# Reviewing a minibinder against integration host factor subunit alpha

The binder covers a mostly helical surface of integration host factor subunit alpha, where nonpolar side chains lie among charged ones, with a loop at one end and a strand at the other. The target is part of a bacterial protein that bends DNA. The starting design, a 74-residue minibinder, meets it with its second and third helices.

Target sequence: MASKTITRADLAGAVCRKVGLSHTESAALVELVLDEICNSLVKGEMVKLSSFATFQVRNKSERVGRNPKTGVEAPIPPRRVVTFRAANVLKKRILDTHRVKQKITLTNK

Starting design: GLEEELEEAERFQEQIEEEAEEVEEEEPGSVREKILRFMARLQRRGIRRARRTGDIELLRRQTSFFGGLFAWLQ

Folding the sequences together gives this model.
Amino acid sequence: MASKTITRADLAGAVCRKVGLSHTESAALVELVLDEICNSLVKGEMVKLSSFATFQVRNKSERVGRNPKTGVEAPIPPRRVVTFRAANVLKKRILDTHRVKQKITLTNK
Amino acid sequence: GLEEELEEAERFQEQIEEEAEEVEEEEPGSVREKILRFMARLQRRGIRRARRTGDIELLRRQTSFFGGLFAWLQ
Repeated sequence: MASKTITRADLAGAVCRKVGLSHTESAALVELVLDEICNSLVKGEMVKLSSFATFQVRNKSERVGRNPKTGVEAPIPPRRVVTFRAANVLKKRILDTHRVKQKITLTNK
Repeated sequence: GLEEELEEAERFQEQIEEEAEEVEEEEPGSVREKILRFMARLQRRGIRRARRTGDIELLRRQTSFFGGLFAWLQ
């Protein structure tokens, strides 16, 4: 089974097919939605996409780190990270797909 | 029927435009405003297409998709 990375163009194609928008309109909408997600995260706001996932920005405070090779302690500056948490509905859909693949595999000779 | 679906879709299109105006007042030129105005144009086009073709199912899919996006932008 060939591995494929889904791109913005693939998302735009899906919108075109399922919603009935032109490719140009679909691509523009995908870009705008992604821009809004990014803008919200940059502001430190949580992004919750129902039935899909939650993106959360977490602040990590300054702390002291130690270089494992030299033992020298130095401050680790405060930083922000983005976390991804799949919705339970998505987790269940992924699990159900796995069970279907296992059933197909068991029925093959 | 068709006329009831068109009226519902038109009310939603107007709601999107009203929200776009509110967002413009608070954050002129924002991405959120651009999404809302773009959605309003696309919803209007979908209504016109459904009126011309009678394809209510396509209009319902479009309206449902924009409804989810609209709720997220709230």

All structures and outcomes here are computed, and none has been confirmed by experiment. Each round mutates the parent, meaning the best design so far. Mutations always refer to the binder.

## 1. L69F

Leu69, on binder helix 3, rests against the target's Val33. With phenylalanine in its place, the design ranks far worse and cannot be placed reliably on the target. The ring may be too bulky for this spot, though there is no dependable structure to show it.

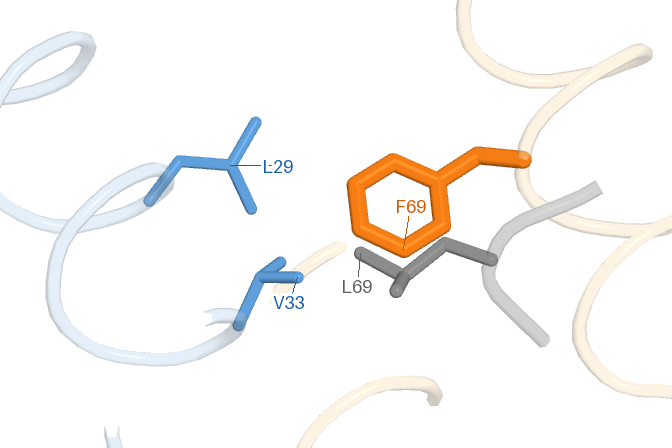
L69F near target Leu29 and Val33, with the old side chain in gray, the new one in orange and target residues in blue. Only one of the repeated predictions is pictured each time, with dashes for its possible hydrogen bonds; the description keeps to bonds found in a majority of the models.

## 2. R61K and F65E

On helix 3, Arg61 hydrogen-bonds to the backbone of target Lys18, while Phe65 covers target Val15, Val19 and Leu29. The calculation strongly disfavors the double mutation and finds no convincing binding mode. A carboxylate on that nonpolar patch is a plausible cause, but the two effects are not separated.

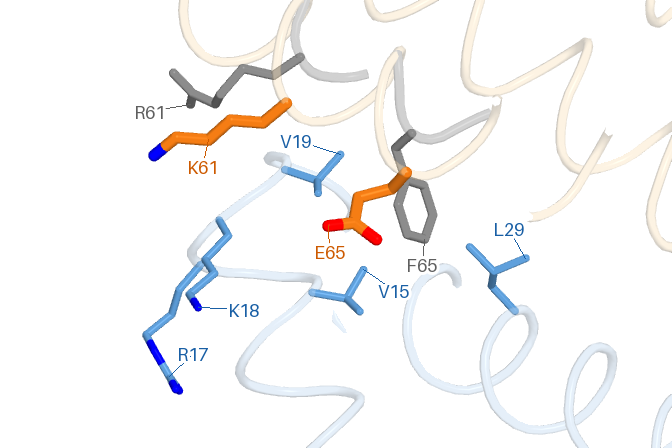
F65E and R61K with target Val15, Arg17, Lys18, Val19 and Leu29.

## 3. L42K and W72H

Leu42, on helix 2, touches target Leu21 and Glu25. Trp72, near the end of helix 3, spans target Val33, Glu36, Ile37, Val47 and Leu49. Predicted binding is greatly reduced, and the arrangement of the complex becomes uncertain. Both mutations make a hydrophobic contact more polar, so either could be responsible.

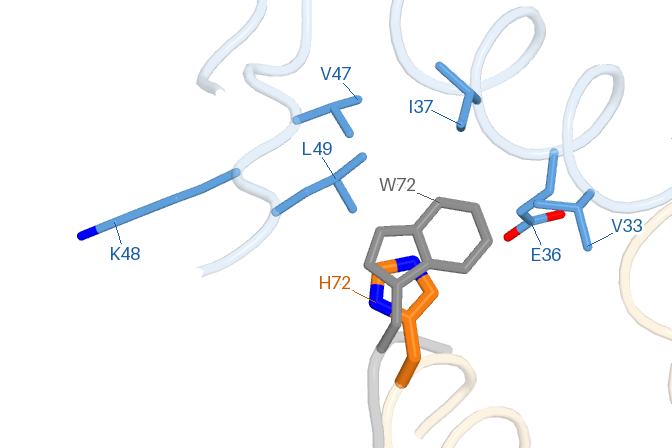
W72H among target Val33, Glu36, Ile37, Val47, Lys48 and Leu49.

## 4. I35K

Lysine replaces Ile35, which sits on helix 2 against target Leu32, Val33 and Glu36. The variant underperforms badly in silico and has no trustworthy docked structure. Burying a charge beside leucine and valine probably costs more than pairing with the glutamate could return.

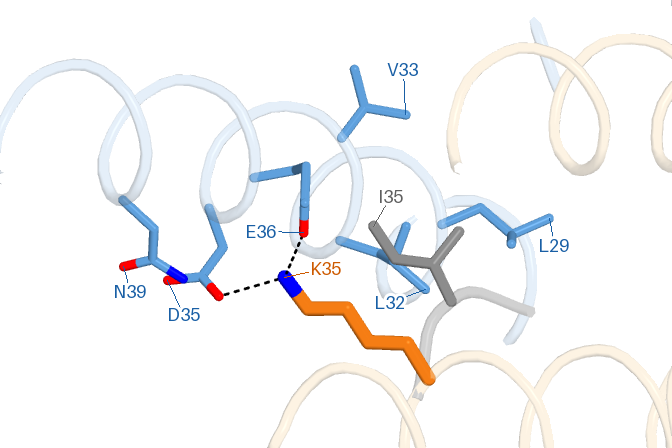
I35K facing target Leu29, Leu32, Val33, Asp35, Glu36 and Asn39.

## 5. L58Y and F66M

Both positions are on helix 3, where Leu58 grazes target Val19 and Gly20 and Phe66 leans on target Leu21. Together the mutations rank far below the parent. The binder's placement is too doubtful for contacts to explain the drop or assign it to either change.

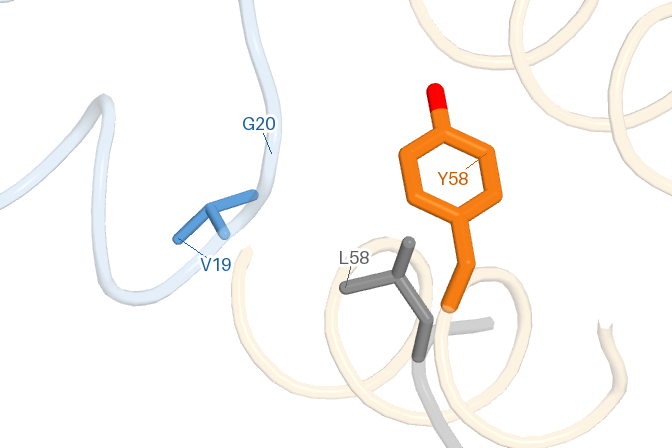
L58Y beside target Val19 and Gly20.

## 6. V31K

Val31, early in helix 2, lies against target Leu32, Asp35 and Glu36. Predicted affinity is much lower with lysine here. Lys31 forms a salt bridge with target Asp35 but gives up the contacts with Leu32 and Glu36. An ion pair that competes with water seems a poor substitute for valine's compact fit.

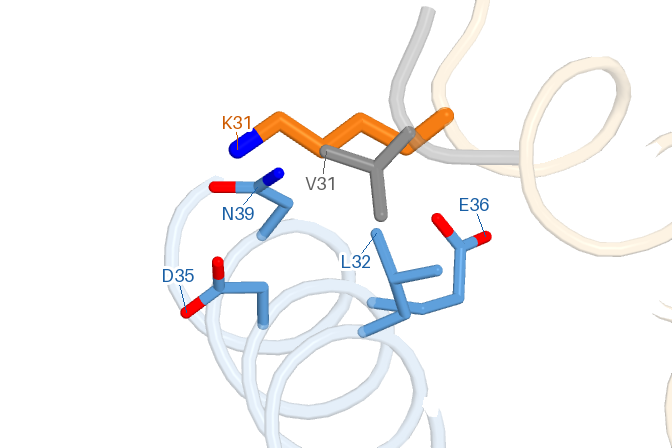
V31K with target Leu32, Asp35, Glu36 and Asn39.

## 7. W72L

This mutation shrinks Trp72, which reaches from Val33, Glu36 and Ile37 on a target helix to Val47 and Leu49 on the target strand. The design ranks worse. Leu72 makes no consistent contact with the target, suggesting that hydrophobicity is not enough without the reach of the indole ring.

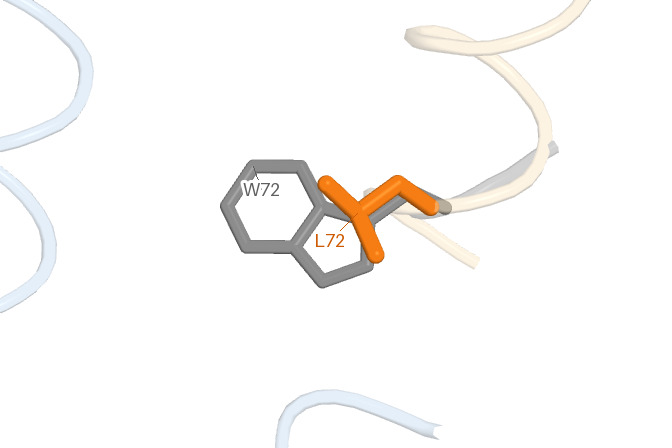
W72L, with the old binder laid onto the new pose and no target residue close enough to draw.

## 8. R61H

Histidine replaces Arg61, the hydrogen-bond partner of the target's Lys18 backbone. Predicted binding is essentially unchanged, and the parent stays. His61 only brushes Lys18. Elsewhere, binder Leu69 gains contact with target Leu29, and binder Trp72 loses target Val47. The arginine's hydrogen bond appears to contribute little.

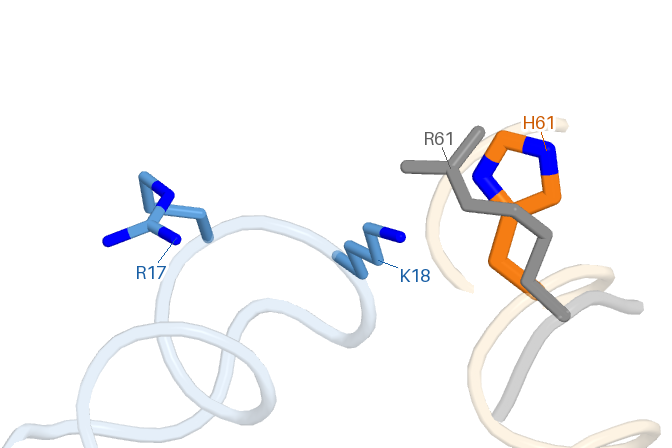
R61H next to target Arg17 and Lys18.

## 9. L42P

Leu42, in contact with target Leu21 and Glu25, becomes proline. The calculation disfavors the change. Pro42 keeps only Leu21, and other contacts shift: binder Phe38 moves from target Ala28 to Leu21, binder Ile35 loses target Glu36, and binder Leu69 loses target Val33. Binder Gln62 gains a hydrogen bond to the backbone of target Val19. Proline lacks the amide hydrogen that a helix relies on, so strain in helix 2 is a likely reason.

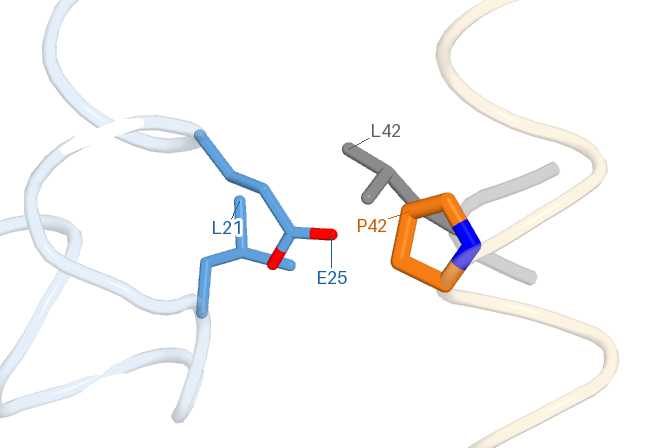
L42P opposite target Leu21 and Glu25.

## 10. L58Y

This time Leu58, which only skims target Val19 and Gly20, is mutated alone. The variant ranks about level with the parent and is not kept. Tyr58 settles against target Gly20 to no evident benefit. The large drop in round 5 therefore probably comes from F66M or from the combination.

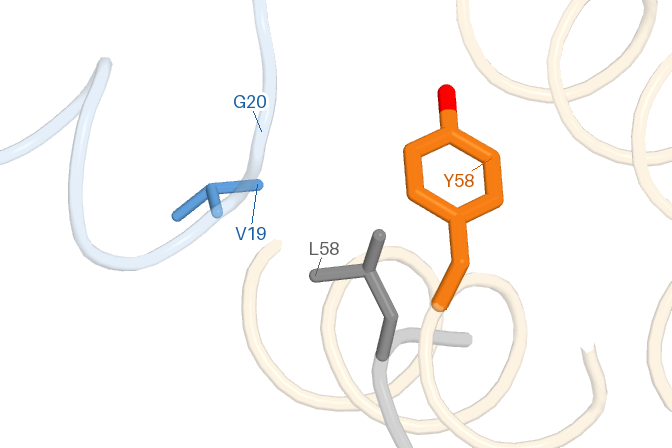
L58Y with target Val19 and Gly20.

## 11. F12L and L42V

Phe12, on helix 1, has no stable contact with the target, while Leu42 meets target Leu21 and Glu25. The pair outperforms the parent in silico, and both mutations are carried forward.

Leu12 also stays off the interface, and Val42 touches only target Leu21. Binder Phe38 trades target Ala28 for Leu21, and binder Trp72 gains a hydrogen bond to the backbone of target Lys48. Binder Phe66 and Leu69 lose target Leu21 and Val33, respectively. A smaller residue at 42, without proline's backbone penalty, may let the helices seat differently, but F12L could also act through the binder's own fold.

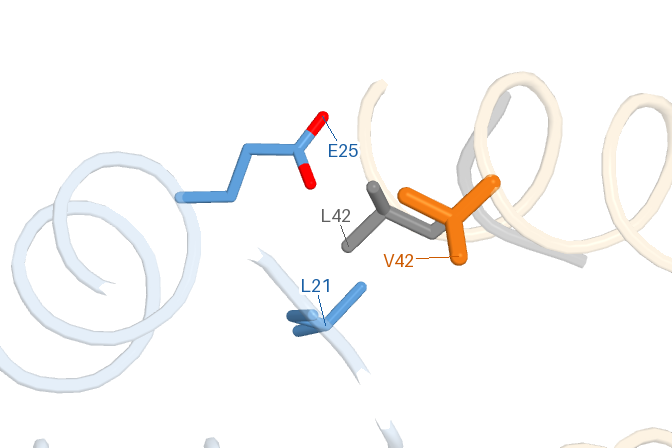
L42V opposite target Leu21 and Glu25.

## 12. I35L

Ile35, set against target Leu32, Val33 and Glu36, is exchanged for its isomer. Predicted affinity is higher, and this design becomes the parent.

Leu35 holds target Leu32 and Val33. Binder Glu27 gains a salt bridge to target Lys43, binder Arg32 presses against target Glu36, and binder Phe38 returns from target Leu21 to Ala28. Binder Val31 and Lys34 release target Leu32. Leucine branches farther from the backbone and suits helices well, which may improve the fit while keeping the position nonpolar.

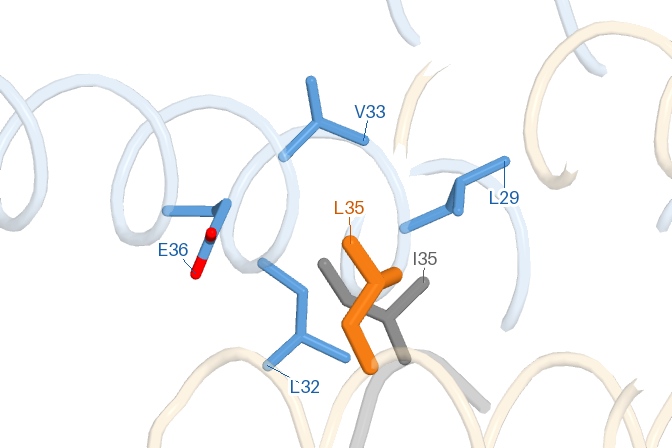
I35L facing target Leu29, Leu32, Val33 and Glu36.

## 13. E27Q

Glu27 lies in a binder loop and pairs with target Lys43. Swapping it for neutral glutamine leaves the ranking about the same, so the parent is retained. Gln27 makes only marginal contact with the lysine, which implies that the salt bridge is not the main source of the previous round's gain.

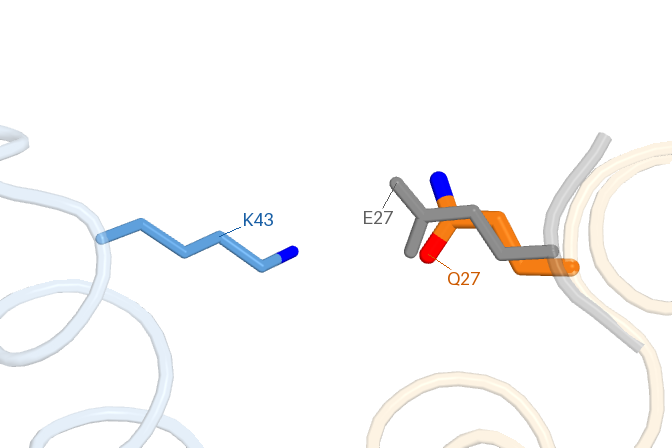
E27Q near target Lys43.

## 14. L35W and F65Q

In the parent, Leu35 contacts target Leu32 and Val33, and Phe65 contacts target Val19 and Leu29. Predicted binding falls sharply, and no credible complex emerges. Tryptophan may crowd the target helix, and glutamine may cover a nonpolar patch poorly, but this round cannot distinguish the two.

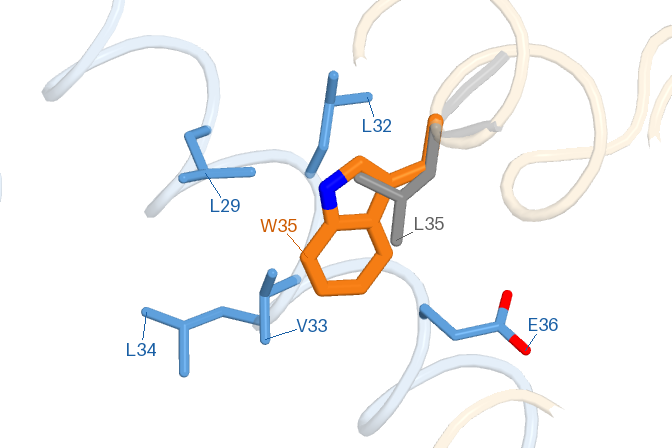
L35W, with the variant laid onto the earlier design's pose, near target Leu29, Leu32, Val33, Leu34 and Glu36.

## 15. F65Y

This mutation adds a hydroxyl to Phe65, whose ring sits over target Val19 and Leu29. The calculation shows no clear preference, and phenylalanine stays. Tyr65 keeps Val19 and touches target Lys18 in place of Leu29, while binder Trp72 loses target Val33. A similar ring seems acceptable even with somewhat different neighbors.

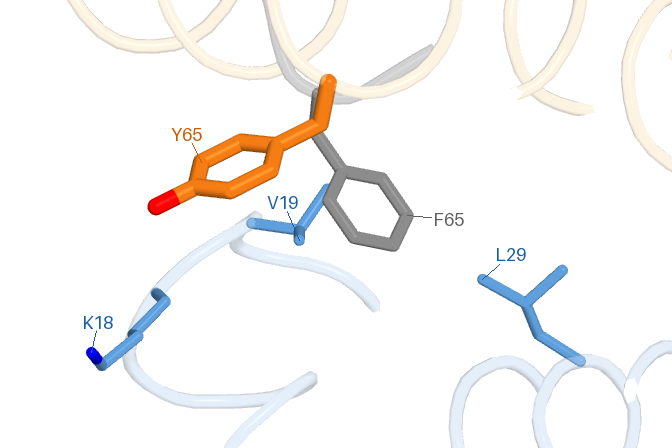
F65Y with target Lys18, Val19 and Leu29.

## 16. G68W

Gly68, on helix 3, makes no lasting contact with the target. With tryptophan here, the design ranks better and takes over as the parent.

Trp68 lies against target Leu49 and hydrogen-bonds to both the backbone and side chain of target Ser50. Binder Trp72 loses its hydrogen bond to target Lys48, and binder Phe38 loses target Ala28. The indole probably helps by covering surface that glycine cannot reach, and removing glycine may also steady the helix.

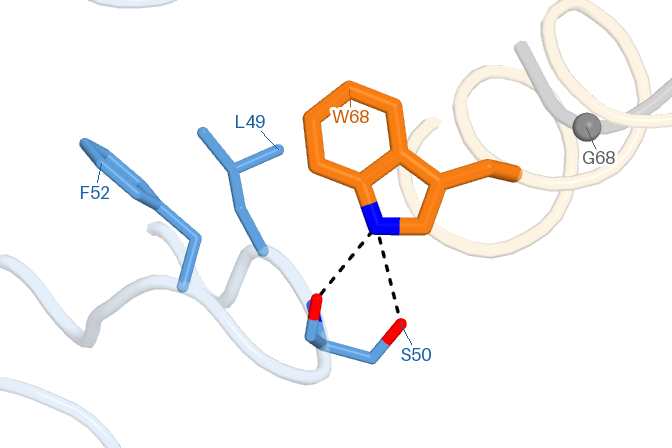
G68W beside target Leu49, Ser50 and Phe52.

## 17. F38M and R61N

Phe38, on helix 2, touches target Glu25, Leu29 and Leu32, and Arg61 hydrogen-bonds to the backbone of target Lys18. Predicted affinity is about unchanged, and neither mutation is adopted. Met38 keeps Glu25 and Leu29, while Asn61 preserves the hydrogen bond and also rests against Lys18. Each seems an adequate substitute, although opposing effects could cancel.

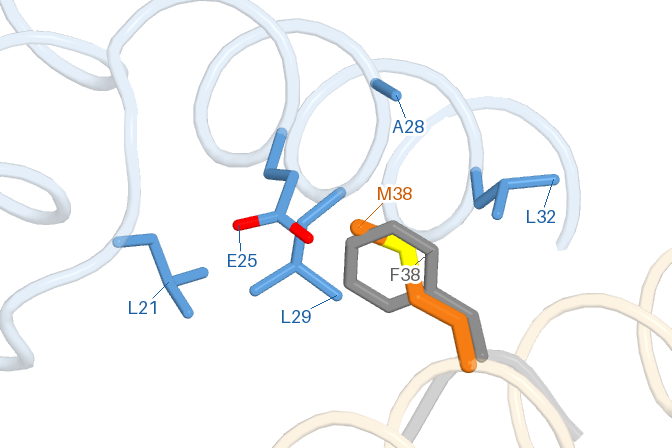
F38M among target Leu21, Glu25, Ala28, Leu29 and Leu32.

## 18. Q62L and F65W

Gln62 and Phe65, a turn apart on helix 3, both touch target Val19, and Phe65 also reaches target Leu29. The variant underperforms in silico and is dropped. Leu62 scarcely meets Val19, and Trp65 contacts Val19 alone. Tyr65 also loses Leu29 without a clear penalty, so the indole's bulk or the change at 62 is the likelier cause.

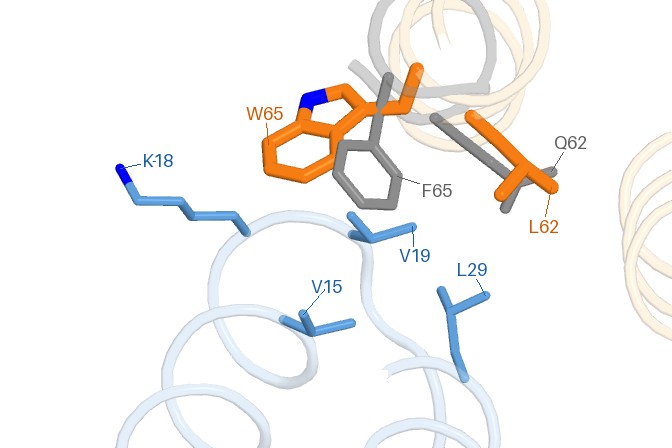
F65W and Q62L with target Val15, Lys18, Val19 and Leu29.

## The final design and what the predictions favor

The best design is the one from round 16, carrying F12L, I35L, L42V and G68W. It ranks far better than the start, and its interface is predicted with confidence.

Final sequence: GLEEELEEAERLQEQIEEEAEEVEEEEPGSVREKLLRFMARVQRRGIRRARRTGDIELLRRQTSFFGWLFAWLQ

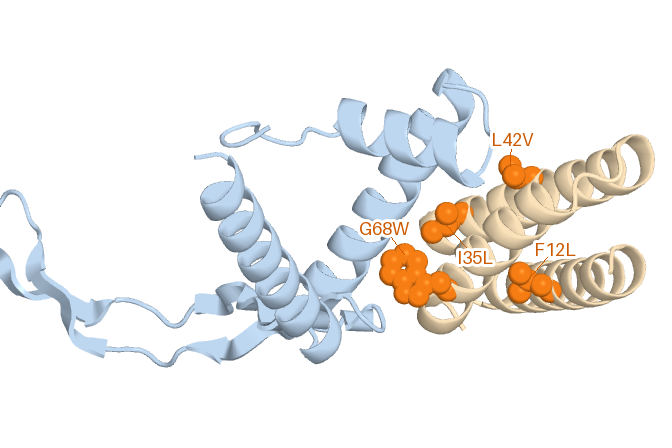
The final complex, with the target in pale blue, the binder in pale orange and side chains that differ from the start as orange spheres.

The predictions favor a nonpolar binder face with side chains sized to each site. On helix 2, that means Val31 against target Asp35 and Glu36, Leu35 on target Leu32 and Val33, and phenylalanine or perhaps methionine at 38 over target Leu29. Val42 meets target Leu21, though its benefit is seen only together with F12L. Binder Arg32 and Arg45 form salt bridges with target Glu36 and Glu25, but their importance is untested.

On helix 3, the calculation favors phenylalanine or tyrosine at 65 over target Val19, leucine at 69 by target Val33, and tryptophans at 68 and 72 to cover the target from Val47 to Ser50. Binder Phe66 is worth keeping on indirect evidence, while positions 27, 58 and 61 show room for variation.

The changes disfavored on their own are lysine at 31 or 35, proline at 42, phenylalanine at 69 and leucine at 72. Paired mutations also caution, less directly, against glutamate or glutamine at 65 and tryptophan at 35 or 65. Added bulk earns a predicted gain only at 68, where it reaches the target's strand and adjoining loop.